A Nanobody Against a Bacterial PIN Domain

A surface that mixes hydrocarbon with charge poses a double problem: a binder must cover the nonpolar side chains while leaving the charged ones either paired or in water. The largely helical site considered here, on a PIN domain-containing protein from a Cyclobacteriaceae bacterium, sets aromatic rings among acidic and basic residues. All structures and binding outcomes below are computed, not measured.

Target sequence: MEKLFLDTNLLLDFVLDRKPFSDQAERIIQLRFTHKKRLFTSALSIANVAYVVRKAGQNPFQVIAEMMDWVEIVNLTKAEFSQTIKSTFKDFEDALQFYTALEVGADVIITRDLKDFSSSSIPVNSPTQYLRTIKE

Starting nanobody: QVQLQESGGGLVQPGGSLRLSCAASGSISGVWKMGWYRQTPGNQRELVATIFGNGNTKYADSLKGRFTISRENAENTVYLQMNSLKPEDTAIYYCKYEIKSGEYDLDTYWGQGTQVTVSS

Residues are numbered sequentially along each chain, not by an antibody scheme. Each variant is made from, and compared with, the best design so far, called the template. Edits are always in the binder.

1. Glutamate in place of Asn56 is paired with asparagine in place of Lys58, both in CDR2. Asn56 hydrogen-bonds to the backbone of target Phe14 and rests on target Asp17, while Lys58 grazes target Asp23. The edits are expected to lower affinity sharply. No reliable binding geometry emerges. Adding negative charge and removing positive charge beside two aspartates probably creates repulsion.

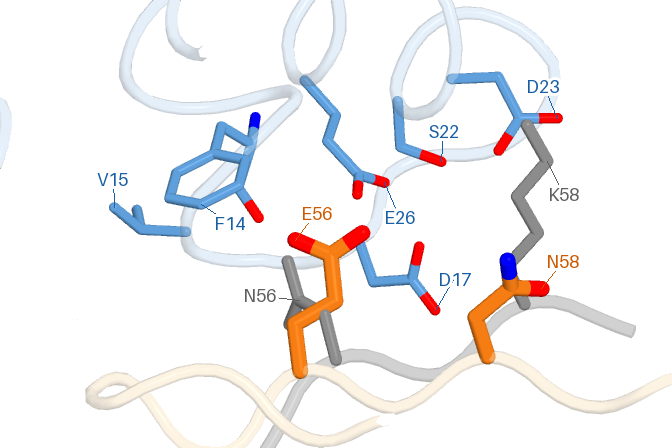
Glu56 and Asn58 near target Phe14, Asp17 and Asp23, with old side chains gray, new ones orange and target residues blue. Dashes in these pictures mark polar contacts in a single prediction; the text goes by what most predictions agree on, which may be fewer bonds.

2. Arginine replaces Phe52 in CDR2, which lies against target Glu26, and histidine replaces Glu98 in CDR3, which hydrogen-bonds to target Gln30. Compared with the template, the pair produces much looser predicted binding. The complex cannot be modelled with confidence. Loss of either the flat ring or the carboxylate could be responsible.

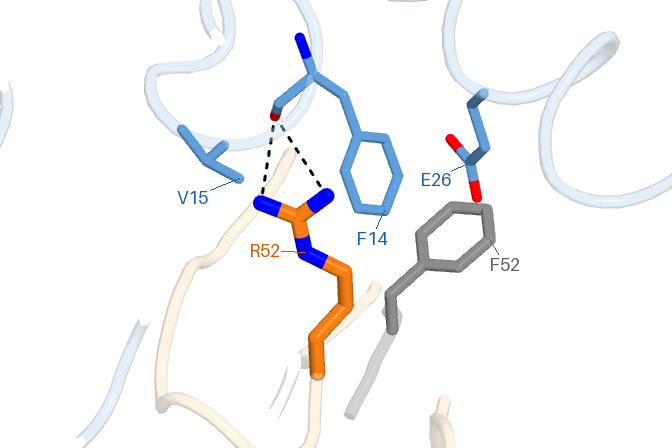
Arginine in place of Phe52, with target Phe14, Val15 and Glu26.

3. Glycine takes the place of Asn54, a CDR2 residue that leans on target Phe14. By the model's reckoning, this variant is a far stronger binder, and it becomes the template. Gly54 only brushes target Gln62, Val63 and Glu66, but other binder residues gain: Trp32 reaches target Phe14, Asn56 meets target Val15, and Lys58 forms a salt bridge with target Glu26. Glycine, with no side chain and unusual backbone freedom, probably lets the loop settle more snugly.

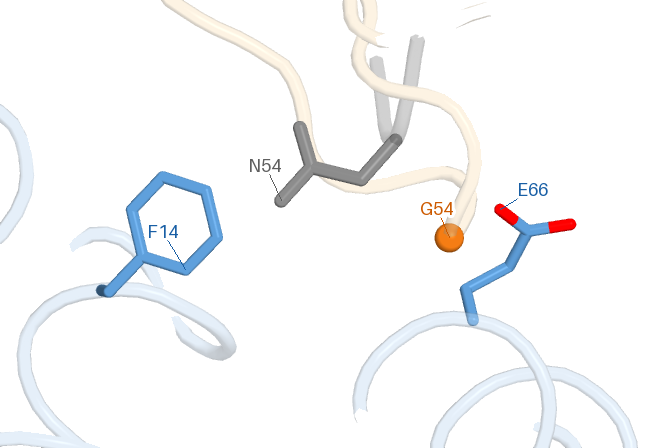
Glycine in place of Asn54, with target Phe14 and Glu66.

4. Glutamine stands in for Glu98, the partner of target Gln30, and methionine for Leu106, which touches target Phe33. When these CDR3 edits are introduced, predicted binding is essentially unchanged, and the template is retained. Met106 still covers that ring, now joined by binder Lys100, while Gln98 and binder Trp32 make no hydrogen bond to target Gln30. Small gains and losses may cancel.

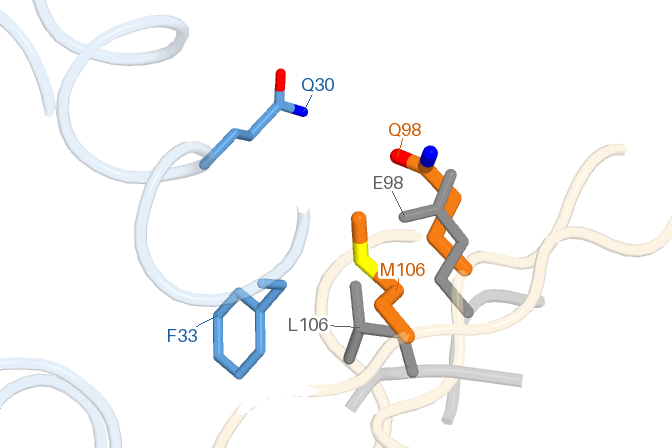
Gln98 and Met106, with target Gln30 and Phe33.

5. Tyrosine is put in place of Trp32 in CDR1, whose indole spans target Phe14, Ile29, Gln30, Phe33 and Trp70 and hydrogen-bonds to Gln30. The edit is expected to lower affinity, and it is dropped. Tyr32 reaches only target Phe33, and binder Glu98 loses its bond to target Gln30. A single ring seems too small for this broad nonpolar patch.

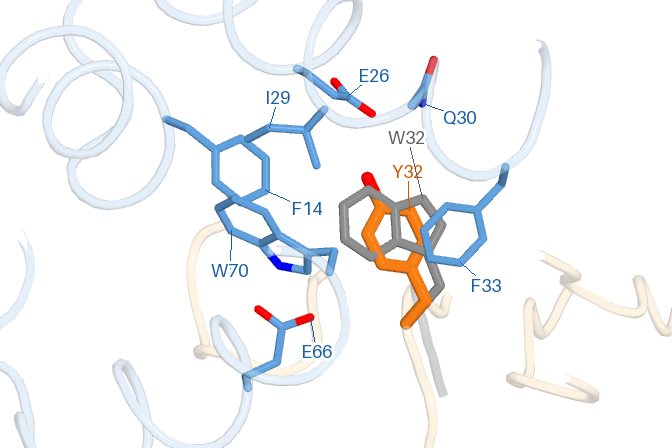
Tyrosine in place of Trp32, among target Phe14, Ile29, Gln30, Phe33 and Trp70.

6. Asparagine replaces Gly53, a CDR2 residue in glancing contact with target Glu66. Against the template, this produces looser modelled binding, so glycine stays. Asn53 merely skims target Glu66 and Asp69. Binder Lys58 gains contacts with target Glu26 and the backbone of target Ser22, but binder Trp32 leaves target Phe14. The added side chain may shift the loop at the expense of aromatic packing.

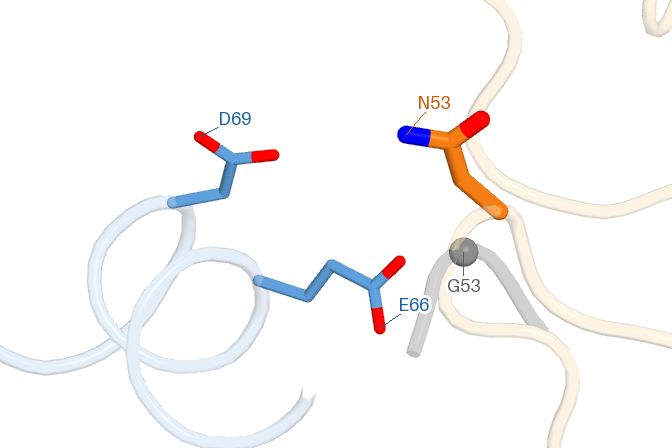
Asparagine in place of Gly53, with target Glu66 and Asp69.

7. Histidine replaces Lys33 in CDR1, salt-bridged to target Glu26, and tyrosine replaces Asn56, which bonds to the target's Phe14 backbone and touches its Val15. The model rates this variant a much weaker binder than the template. Tyr56 lies on both residues without the hydrogen bond, and His33 hardly reaches Glu26. Binder Phe52 gains target Gln30, but binder Trp32, Lys58 and Glu98 each lose a contact. The new packing apparently cannot repay the lost polar pairings.

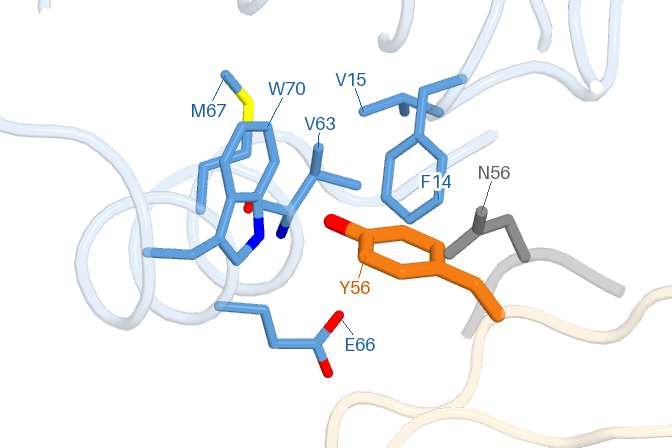
Tyrosine in place of Asn56, with target Phe14, Val15, Val63 and Trp70.

8. Glutamate replaces Phe52, which rests on target Phe14 and Glu26, and phenylalanine replaces Asn56, the partner of the target's Phe14 backbone. With both in the template, predicted binding is greatly weakened. The model finds no convincing arrangement. A carboxylate beside target Glu26 would plausibly be repelled, and a phenyl ring cannot supply asparagine's hydrogen bond.

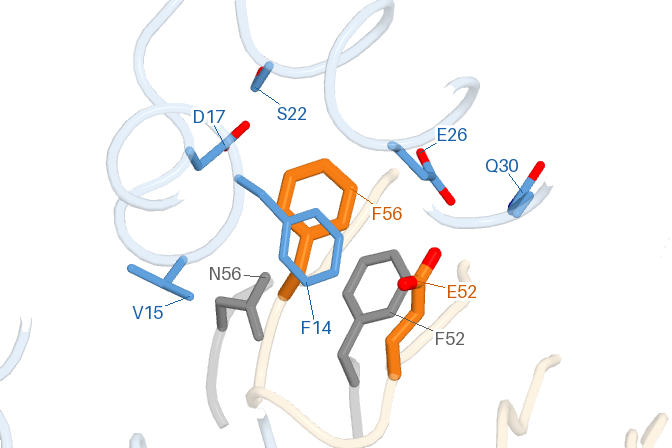
Glu52 and Phe56, with target Phe14, Val15 and Glu26.

9. Valine takes the place of Tyr104 in CDR3, which lies against target Met1, Arg32 and Arg38 and makes a backbone hydrogen bond to target Lys36. This is expected to reduce affinity, and the template stands. Val104 touches only Lys36. Binder Lys100 and Leu106 gain some packing, while binder Glu98 lets go of target Gln30. An aromatic face suits arginine's flat, cationic group, and valine probably lacks both that chemistry and the reach.

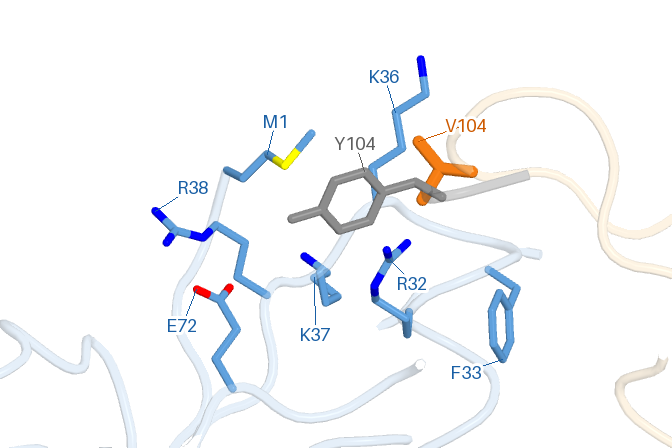
Valine in place of Tyr104, with target Met1, Arg32, Lys36 and Arg38.

10. Tyrosine replaces Lys100, salt-bridged to target Asp69, and proline replaces Glu103, whose backbone hydrogen-bonds to target Arg32. Together these CDR3 edits produce tighter predicted binding, and the variant becomes the template. Tyr100 lies on target Phe33 and Asp69 and hydrogen-bonds to target Glu66, though binder Trp32 gives up Phe33. Pro103 keeps the backbone bond. The phenol may suit this half-nonpolar, half-acidic spot, and proline may stiffen the loop, but their contributions cannot be separated.

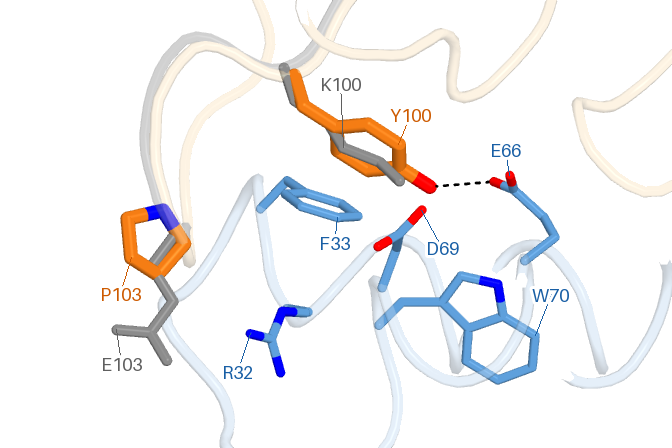
Tyr100 and Pro103, with target Arg32, Phe33, Glu66 and Asp69.

11. Histidine replaces Gly54, which brushes target Gln62, Val63 and Glu66, and asparagine replaces Thr57, which grazes target Asp17. By the model's estimate, this variant is a weaker binder than the template. Asn57 remains marginal, while His54 meets target Phe14 and Val15 and makes a backbone hydrogen bond to Glu66. However, binder Asn56 leaves Val15, and binder Trp32 and Glu98 lose their bonds to target Gln30. Bulk at position 54 may displace its neighbors.

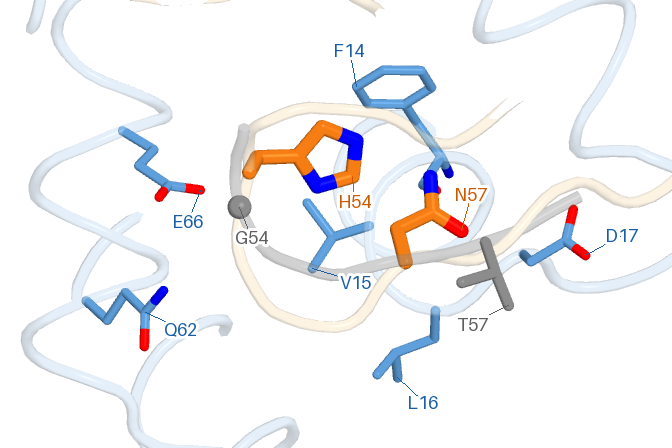
His54 and Asn57, with target Phe14, Val15, Asp17 and Glu66.

12. Tryptophan replaces Phe52, which covers target Phe14 and Glu26, and serine replaces Glu98, hydrogen-bonded to target Gln30. When both enter the template, computed binding is severely weakened. No trustworthy complex results. The indole may be too large, or serine too short to reach its partner.

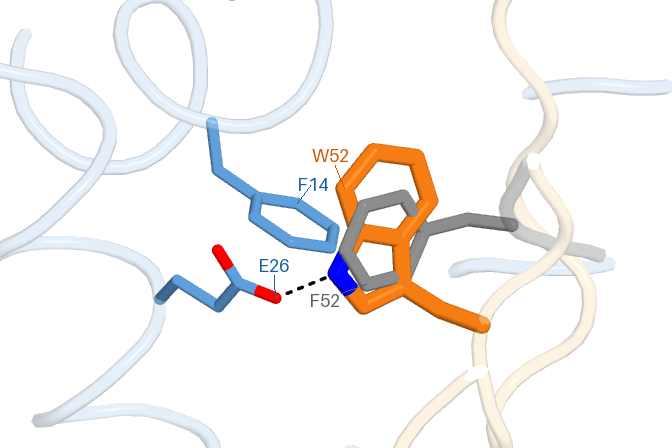
Tryptophan in place of Phe52, with target Phe14 and Glu26.

13. Isoleucine replaces Thr57, at the fringe of target Asp17, and threonine replaces Pro103, backbone-bonded to target Arg32. The pair is expected to lower affinity greatly and is set aside. Both contacts persist, so they do not explain the result. A change in loop shape or rigidity is one possibility.

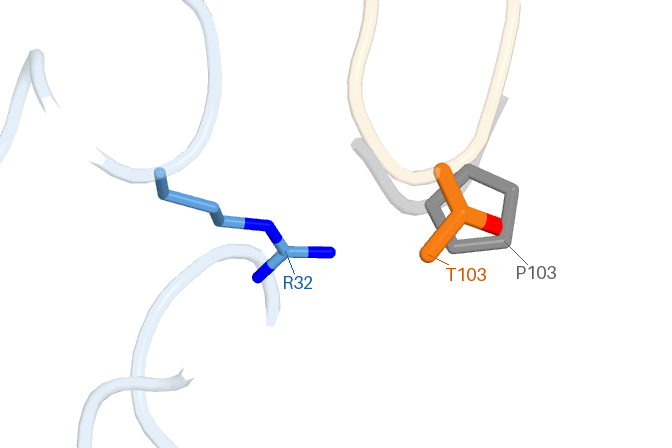
Threonine in place of Pro103, with target Arg32.

14. Aspartate takes the place of Gly54, lightly touching target Gln62, Val63 and Glu66. Relative to the template, it produces far looser predicted binding. The binder's placement becomes uncertain. Like asparagine and histidine, aspartate may crowd or constrain the loop, and it also brings negative charge near target Glu66.

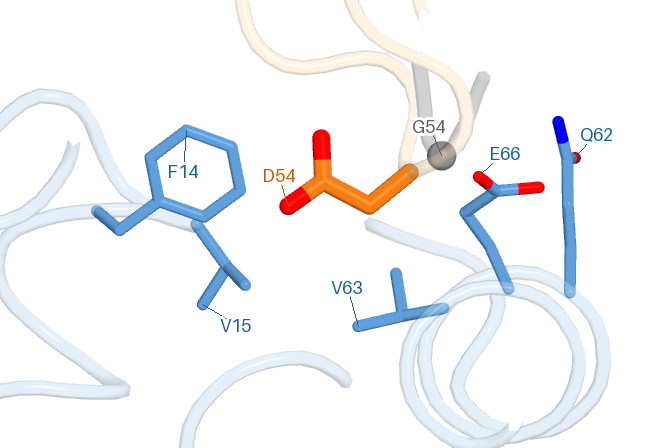
Aspartate in place of Gly54, laid onto the template's pose, with target Phe14, Val63 and Glu66.

15. Proline replaces Lys33, the salt-bridge partner of target Glu26. In the model, this variant is a far weaker binder than the template. No dependable pose is found. Proline removes the positive charge and may also distort the backbone next to binder Trp32.

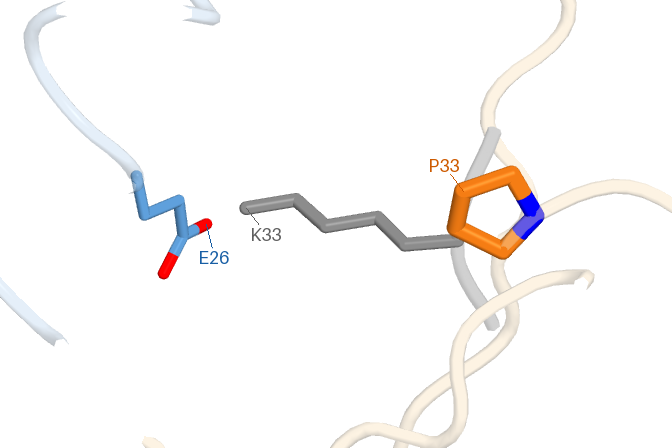
Proline in place of Lys33, laid onto the template's pose, with target Glu26.

The best design is variant 10, carrying Gly54, Tyr100 and Pro103. It is predicted to bind far better than the starting nanobody, with moderate confidence in the modelled interface.

Final nanobody: QVQLQESGGGLVQPGGSLRLSCAASGSISGVWKMGWYRQTPGNQRELVATIFGGGNTKYADSLKGRFTISRENAENTVYLQMNSLKPEDTAIYYCKYEIYSGPYDLDTYWGQGTQVTVSS

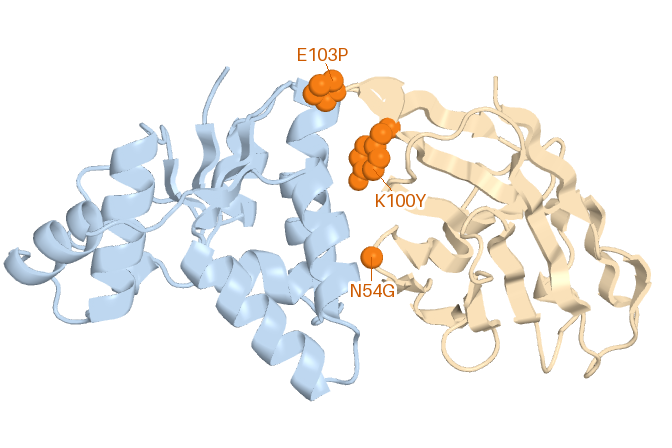
The final complex, with the target pale blue, the binder pale orange and the side chains that differ from the start as orange spheres.

The predictions favor aromatic cover with well-placed polar partners. Binder Trp32 spans target Phe14, Ile29 and Trp70, binder Tyr104 lies on target Arg32 and Arg38, and binder Tyr100, introduced with Pro103, links target Phe33 to Glu66. Binder Lys33 and Lys58 answer the target's acidic Glu26 and Asp23, and binder Asp105 pairs with target Lys36. Phe52 and Asn56 in the binder appear worth keeping, though each was changed only alongside another edit, whereas Gln98 with Met106 is tolerated. The predictions disfavor smaller side chains at binder positions 32 and 104, proline at 33, and new negative charge in CDR2. At binder positions 53 and 54, they prefer glycine to every alternative tried.